Interviewer: The target is a DUF4174 domain-containing protein from Alphaproteobacteria: MRAMGLAVAAMMLAALPAQAGMERFTWANRPLVVLAPDADHPALGEQRAIAEAHAAGFRERDMVVVTLAGDGPVRVDGEPARDVDPAALRARFGVAHDAFRALLVGKDGTVKLSRGESIAADTLFRTIDAMPMRQREMREQGDG

The starting nanobody, numbered sequentially along its chain, is: EVQLVESGGGLVQAGGSLRLSCVASGITISGNIMAWYRQPPGNERDWVATIVDGYGVPADSVKGRFTVSRDNAKNTLYLQMNSLEPEDTATYYCWDRKYKIWGQGTLVTVSS

Predicted complex (target, then binder):
């Protein structure tokens, strides 16, 4: 660890090294991180289709889709994000180059769901909508 | 009985088009994640395209040439294949993720 030598809480203060670009999501977005061994992996295609079919619900919940297939590039909502290092991203989540993993990351930067297959939209939404921060957001947005 | 039945395969010249159908019986496919796969002769089964509701995502190898779609009223999944190449020669299979069932396959042969 080229650590910050100091801080347990500093993991939150000292952005993880693998997070070139990922810390920009902390307190702003709920990334759905999808790691696949190659671009034509069927679970990656499934997850992308789920995200497209439910784009409004993703946007309502401040979700972004972060994908990495093979050696990259990392993509955020389909656009290359060259400031995010592919190897560092895999190391952050502990996912081997030959493995598929879909991870829901909360606005606090912690993993809320991790699956070896695509995650259904209703599972993502139920998980997010149960979070105290999300419940406060819904009250502020909708007054309902 | 739950069944997926593919049809529409055949022999076609390079550059041509074909439309495959996958008719489901015993289940309703509306709302299911479904996909097309293909198995080239002597090779493993490869993913081709996936649909969720009305949104299809093709594999990079067929992007821009193949389109997956669904007609819920006919309980049928489609694969529109344009600009066919000899490398597209394969048996094409329909797959339903919810029930984890495959069709029997339909052979597409693309000649040069």
């Amino acid at each position: 660890m080229r650590a910050m030598g100091l801080a347990v809480a500093a993991m939150m203060l000292a952005a993880l090294p693998a997070q070139a670009g990922m810390e920009r999501f902390t307190w702003a977005n709920r990334p759905l991180v999808v790691l696949a061994p190659d671009a034509d992996h069927p679970a990656l295609g499934e997850q992308r289709a789920i995200a497209e079919a439910h784009a409004a619900g993703f946007r309502e919940r401040d979700m972004v889709v972060v994908t990495l297939a093979g050696d990259g590039p990392v993509r955020v909502d389909g656009e290359p994000a060259r400031d995010v290092d592919p190897a560092a991203l895999r190391a952050r989540f502990g996912v081997a180059h030959d493995a598929f993993r879909a991870l829901l990351v909360g606005k606090d930067g912690t993993v809320k769901l991790s699956r070896g297959e695509s995650i259904a939209a209703d599972t993502l939404f139920r998980t997010i909508d149960a979070m105290p921060m999300r419940q406060r957001e819904m009250r502020e947005q909708g007054d309902g | 009985e739950v069944q997926l039945v593919e049809s529409g395969g055949g022999l076609v010249q390079a550059g041509g088009s074909l439309r495959l159908s996958c008719v489901a019986s015993g289940i309703t496919i509306s709302g299911n994640i479904m996909a097309w796969y293909r198995q080239p002769p002597g090779n493993e089964r490869d993913w081709v395209a996936t649909i969720v509701d009305g949104y299809g995502v093709p594999a990079d190898s067929v992007k821009g040439r193949f389109t997956v779609s669904r007609d819920n009223a006919k309980n049928t999944l489609y694969l529109q294949m344009n600009s066919l190449e000899p490398e597209d020669t394969a048996t094409y299979y329909c797959w339903d993720r919810k029930y984890k069932i495959w069709g029997q396959g339909t052979l597409v042969t693309v000649s040069s």

Designer: Nothing here is measured; all structures and effects on binding are model predictions.

Interviewer: How does V57Q, in the binder's CDR2, fare?

Designer: It ranks about the same as the starting design, which remains the parent. Valine rests against the target's R48 and A49, while glutamine keeps R48 and trades A49 for G45. That exchange seems roughly even, so the position can accept a longer, polar side chain.

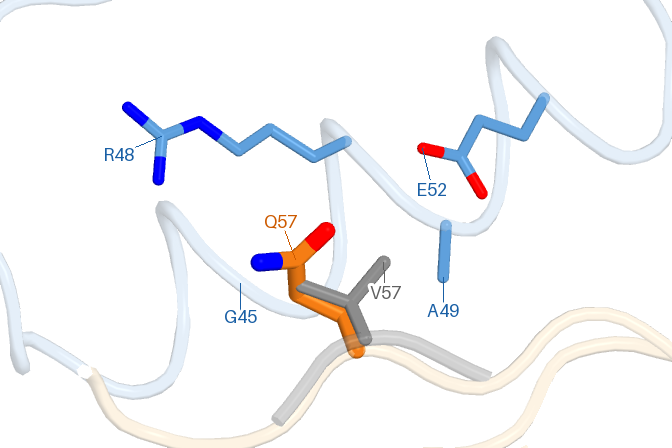
V57Q near target G45, R48, A49 and E52, with the old side chain gray, the new one orange and target residues blue. Dashes in these pictures mark polar contacts in a single prediction; only those that persist from model to model count as bonds in the text.

Interviewer: What about V52I, in the same loop?

Designer: This candidate ranks far worse. The parent's valine nestles against A49, I50 and A53, a hydrophobic patch on a target helix. Isoleucine adds just one carbon, yet the model can no longer place the binder reliably. I infer a close fit with little spare room.

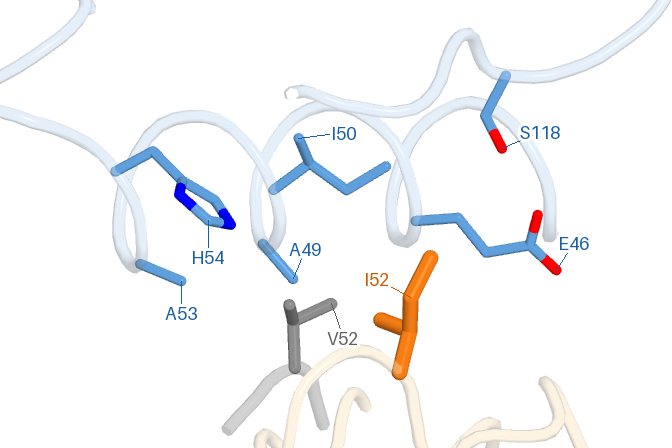
V52I with target E46, A49, I50, A53, H54 and S118.

Interviewer: And T50R, also in CDR2?

Designer: Far worse than the parent. The binder's T50 lies against the target's E46, and with arginine the binding arrangement becomes uncertain. A positive charge beside a glutamate sounds attractive, but a long side chain may not fit where compact threonine does.

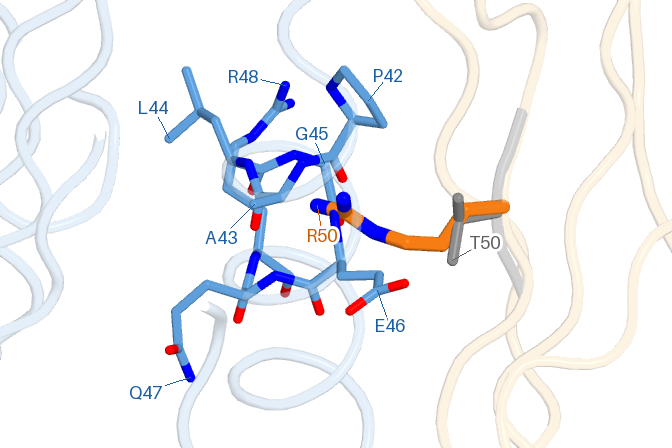
T50R laid onto the parent's pose, with target P42 through R48.

Interviewer: What does G56K do in CDR2?

Designer: The ranking falls steeply. Glycine only grazes the target's E52, and the lysine candidate has no dependable placement. So little contact doesn't explain the loss. Glycine permits backbone angles that other residues resist, and the loop may need that freedom.

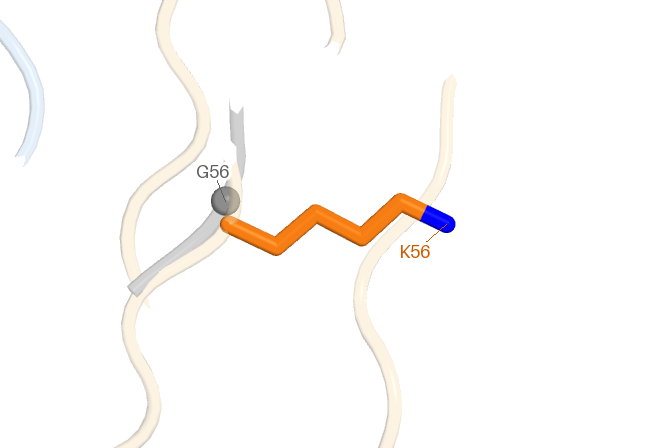
G56K, with no target residue close enough to be drawn.

Interviewer: Next door, how does Y55F compare?

Designer: It ranks level with the parent, so tyrosine stays. Both rings lean on the target's E52 and A53. Phenylalanine lacks only the hydroxyl, which suggests that group contributes little here.

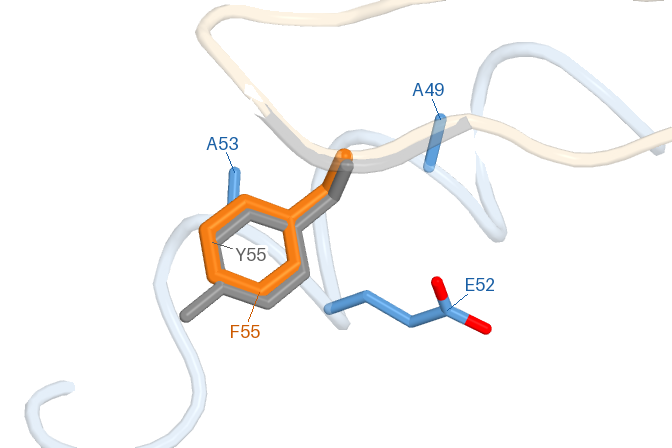
Y55F with target A49, E52 and A53.

Interviewer: What happens with R97E, in CDR3?

Designer: That swap ranks far worse. The binder's arginine lies against the target's E46 and forms salt bridges with E46 and E117. With glutamate, no trustworthy complex emerges. Reversing the charge presumably turns attraction to those acidic residues into repulsion.

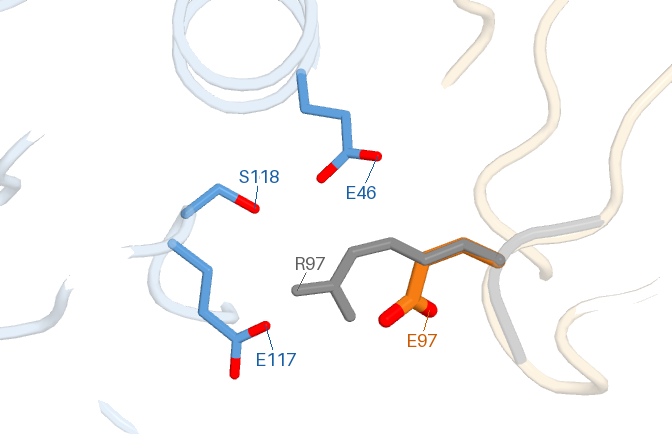
R97E laid onto the parent's pose, with target E46, E117 and S118.

Interviewer: How about T50N?

Designer: It ranks far below the parent. Threonine's contact with the target's E46 gives way to an unresolved binding position. Asparagine is also polar and only modestly larger, so polarity alone seems insufficient. Threonine's compact shape, branched right next to the backbone, may be what matters.

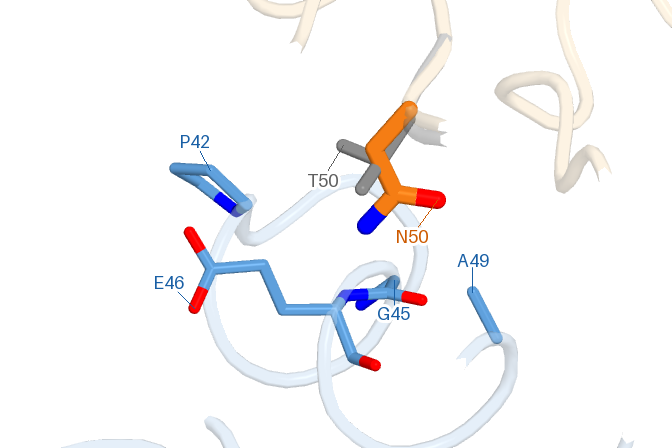
T50N laid onto the parent's pose, with target P42, G45, E46 and A49.

Interviewer: Where does Y55N land?

Designer: It ranks worse. Tyrosine covers the target's E52 and A53, whereas asparagine leaves the model unsure how the proteins meet. A polar amide may be a poor partner for alanine's methyl group and the carbon stretch of the glutamate side chain.

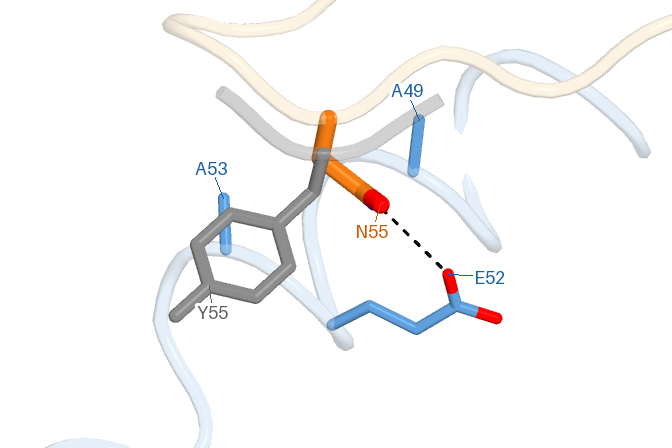
Y55N with target A49, E52 and A53.

Interviewer: Over in CDR1, what comes of I33L?

Designer: This one ranks better and becomes the parent. Leucine touches the target's E46 and I50, just as isoleucine does, and elsewhere the binder's R97 gains a hydrogen bond to the target's S118. The two side chains match in size but branch at different points. Moving the branch outward may improve the fit and let R97 settle differently.

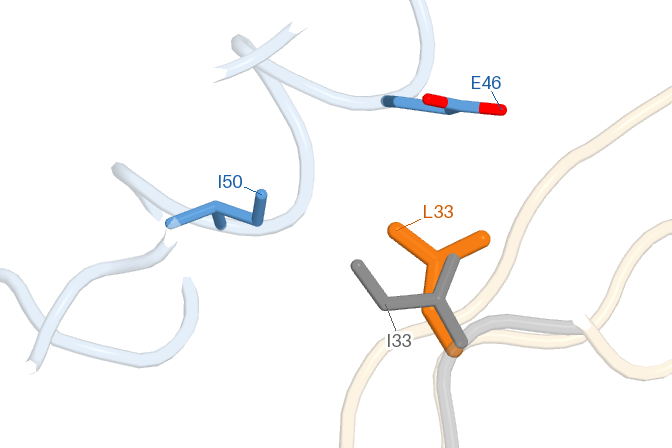
I33L with target E46 and I50.

Interviewer: With L33 in place, what does V52Y do?

Designer: It ranks far worse. Tyrosine still meets the target's A49, I50 and A53, the same partners valine has, so the contacts alone don't account for the drop. Taken with isoleucine, it suggests that this spot resists anything bigger than valine, even when the model can place it.

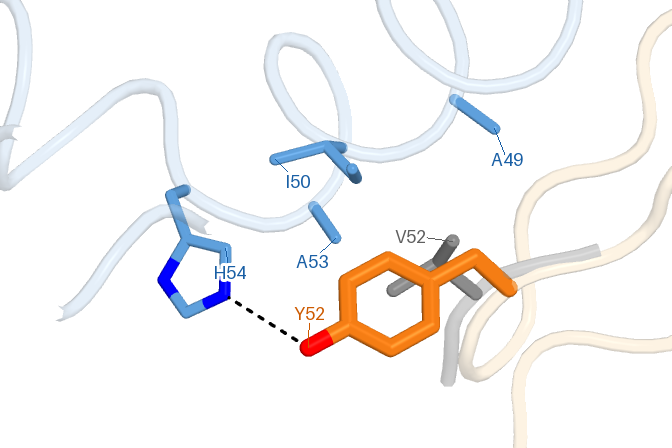
V52Y with target A49, I50, A53 and H54.

Interviewer: And L33W?

Designer: The candidate ends up far worse than the parent. Leucine fits against the target's E46 and I50, but tryptophan yields no credible docking. Its broad, rigid ring system is probably too bulky for that space, hydrophobic though it is.

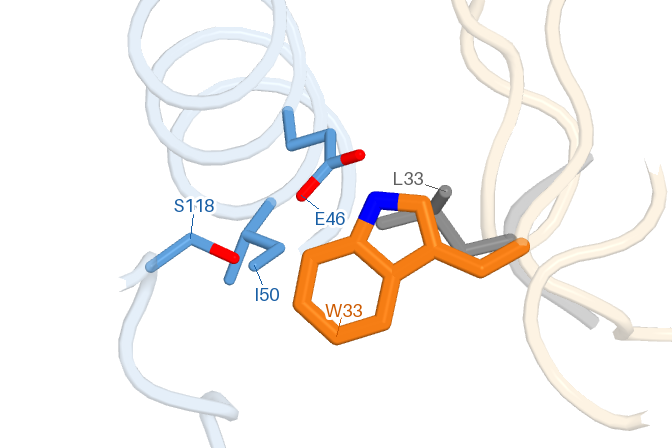
L33W with target E46, I50 and S118.

Interviewer: What is the outcome for Y55I?

Designer: A much worse ranking. Tyrosine's contact with the target's E52 and A53 is replaced by a complex the model cannot pin down. Since phenylalanine is tolerated, being nonpolar is apparently not enough. The particular shape may matter, though the contacts don't show how.

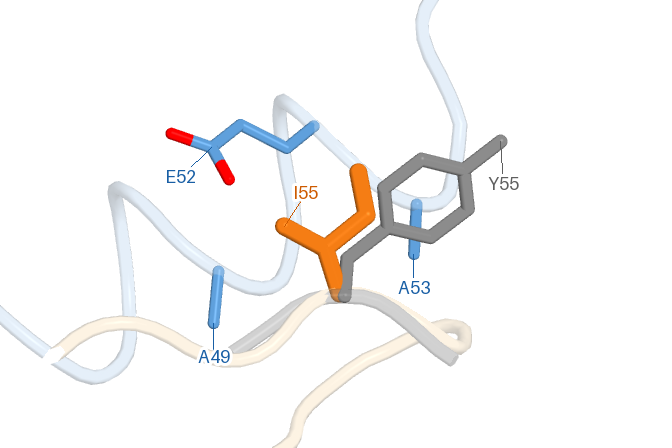
Y55I laid onto the parent's pose, with target A49, E52 and A53.

Interviewer: How does R97W turn out?

Designer: It too ranks far worse. In this parent, arginine forms a salt bridge with the target's E46 and hydrogen bonds to S118, including its backbone. With tryptophan, the binder's position is in doubt. A bulky, neutral ring cannot make that salt bridge, so both failed swaps here point toward a need for positive charge.

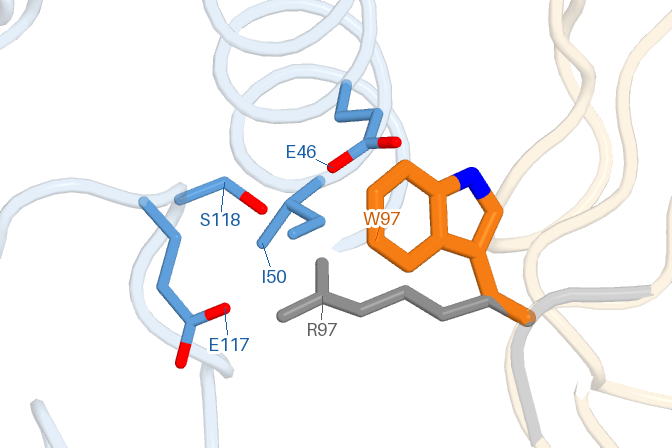
R97W laid onto the parent's pose, with target E46, I50, E117 and S118.

Interviewer: What about Y55V?

Designer: Valine ranks better, and the new parent carries it alongside L33. It rests on the target's E52 and A53, as tyrosine does, so a ring is not required. A compact nonpolar group may sit neatly against this part of the helix. Still, the contacts explain neither the gain nor why isoleucine, just one carbon larger, fares so differently.

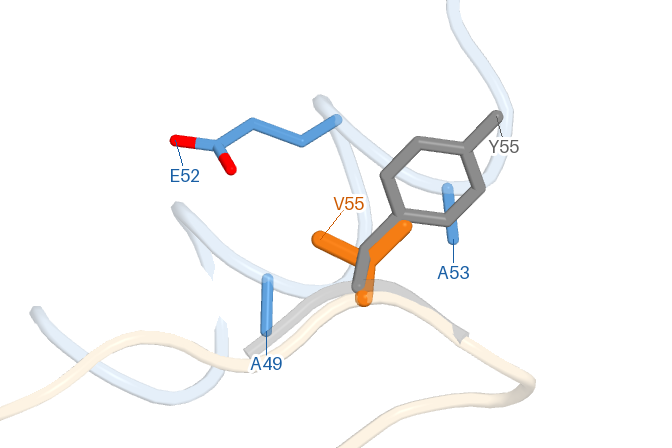
Y55V with target A49, E52 and A53.

Interviewer: Back in CDR1, how does L33K do?

Designer: The ranking is far worse. Leucine's contacts with the target's E46 and I50 give way to an unreliable placement. Lysine could in principle pair with E46, but it would also bring a charge beside hydrophobic I50, near the binder's already positive R97. The position seems to favor a medium-sized, nonpolar side chain.

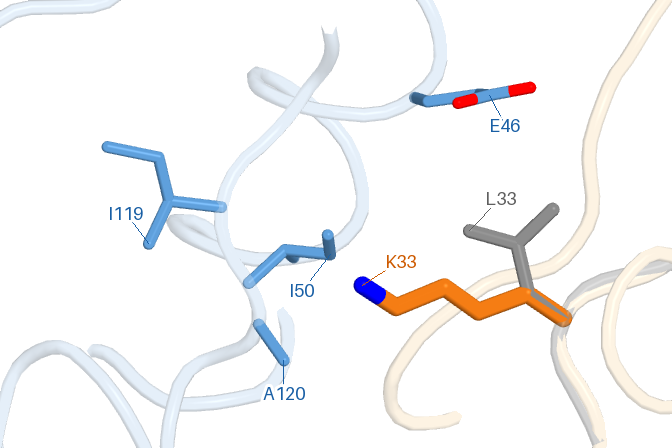
L33K laid onto the parent's pose, with target E46, I50, I119 and A120.

Interviewer: And R97K?

Designer: It ranks better, so K97 joins L33 and V55 in the parent. Lysine keeps the salt bridge to the target's E46 and a hydrogen bond to S118. It gives up arginine's bond to the S118 backbone but lies snugly against E46. Elsewhere, the binder's framework residue S61 gains a backbone hydrogen bond to the target's D40. My reading is that a slimmer side chain preserves the useful charge while letting the binder seat differently.

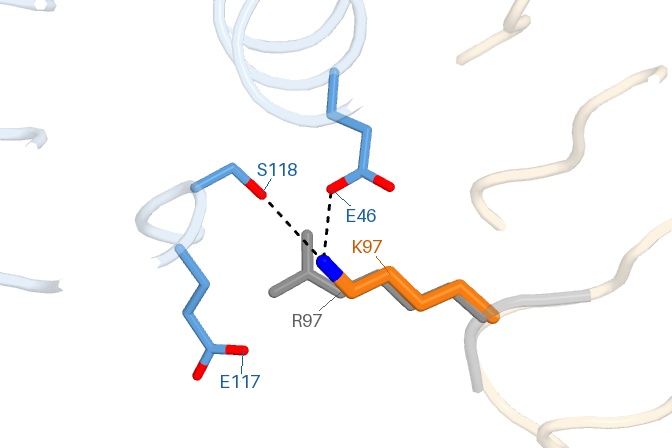
R97K with target E46, E117 and S118.

Interviewer: What does T50L do on that parent?

Designer: It ranks far worse. Where threonine touches the target's E46, leucine also reaches G45 and A49, and the binder's D53 gains a hydrogen bond to the target's H54. However, the binder's W47 and A59 lose contact with the target's D40, and its V57 loses the target's R48. The larger side chain appears to shift the binder, adding local contact at the expense of the wider interface.

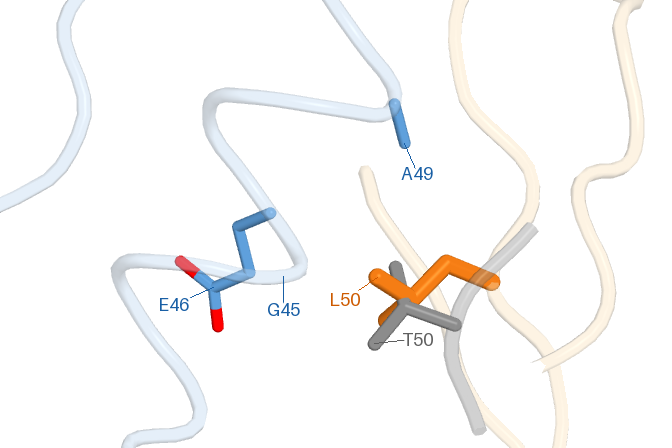
T50L with target G45, E46 and A49.

Interviewer: How does V55M compare?

Designer: Methionine ranks far worse, and valine stays. Valine sits against the target's E52 and A53, while methionine leaves the complex poorly defined. A long, flexible chain may suit the spot badly, but no simple rule of size or hydrophobicity covers everything tried here.

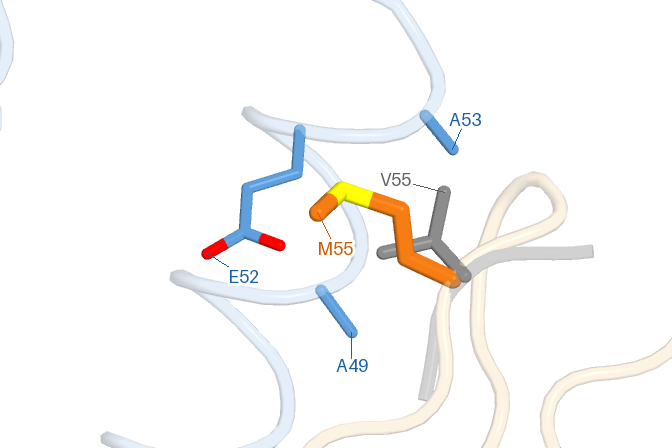
V55M laid onto the parent's pose, with target A49, E52 and A53.

Interviewer: Which design is best overall?

Designer: The one carrying I33L, Y55V and R97K. It ranks far better than the start, and its interface is predicted with confidence. Its sequence is: EVQLVESGGGLVQAGGSLRLSCVASGITISGNLMAWYRQPPGNERDWVATIVDGVGVPADSVKGRFTVSRDNAKNTLYLQMNSLEPEDTATYYCWDKKYKIWGQGTLVTVSS

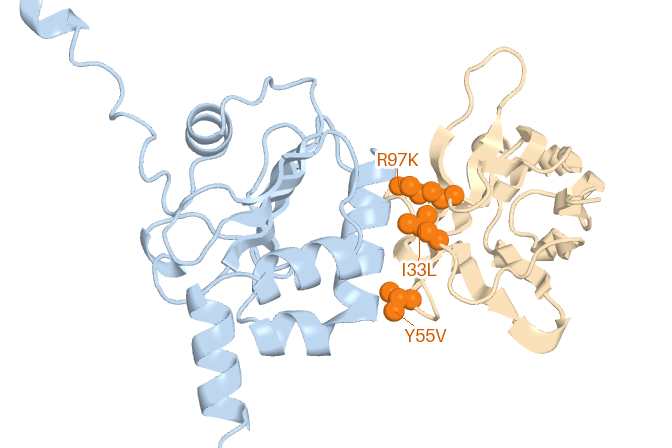
The whole final complex, with the target pale blue, the binder pale orange and side chains that differ from the start as orange spheres.

Interviewer: What does this target want from a binder?

Designer: The predictions favor a close fit along the target's helical stretch from P42 to A53, with polar contacts to the loop residues D40 and S118. The target's E46 is central, meeting binder positions 33, 50 and 97. These do best with nonpolar leucine at 33, which also covers the target's I50, compact threonine at 50, and positively charged lysine at 97, which also reaches S118.

In the binder's CDR2, the predictions favor valine at 52 against the target's A49, I50 and A53, and glycine at 56. Position 55 prefers valine and tolerates tyrosine or phenylalanine, while 57 accepts valine or glutamine. The binder's Y37, W47, A59, D60 and S61 complete the interface around the target's D40, P42 and G45. None of those is swapped, so their preferences remain unknown, including whether D60 pays a price for sitting near the like-charged D40.

The predictions argue against larger side chains at binder positions 50 and 52, tryptophan or lysine at 33, lysine at 56, and glutamate or tryptophan at 97. At 55 they disfavor asparagine, isoleucine and methionine. Above all, they favor modest side chains that preserve the whole interface over bigger ones that add contact in a single place.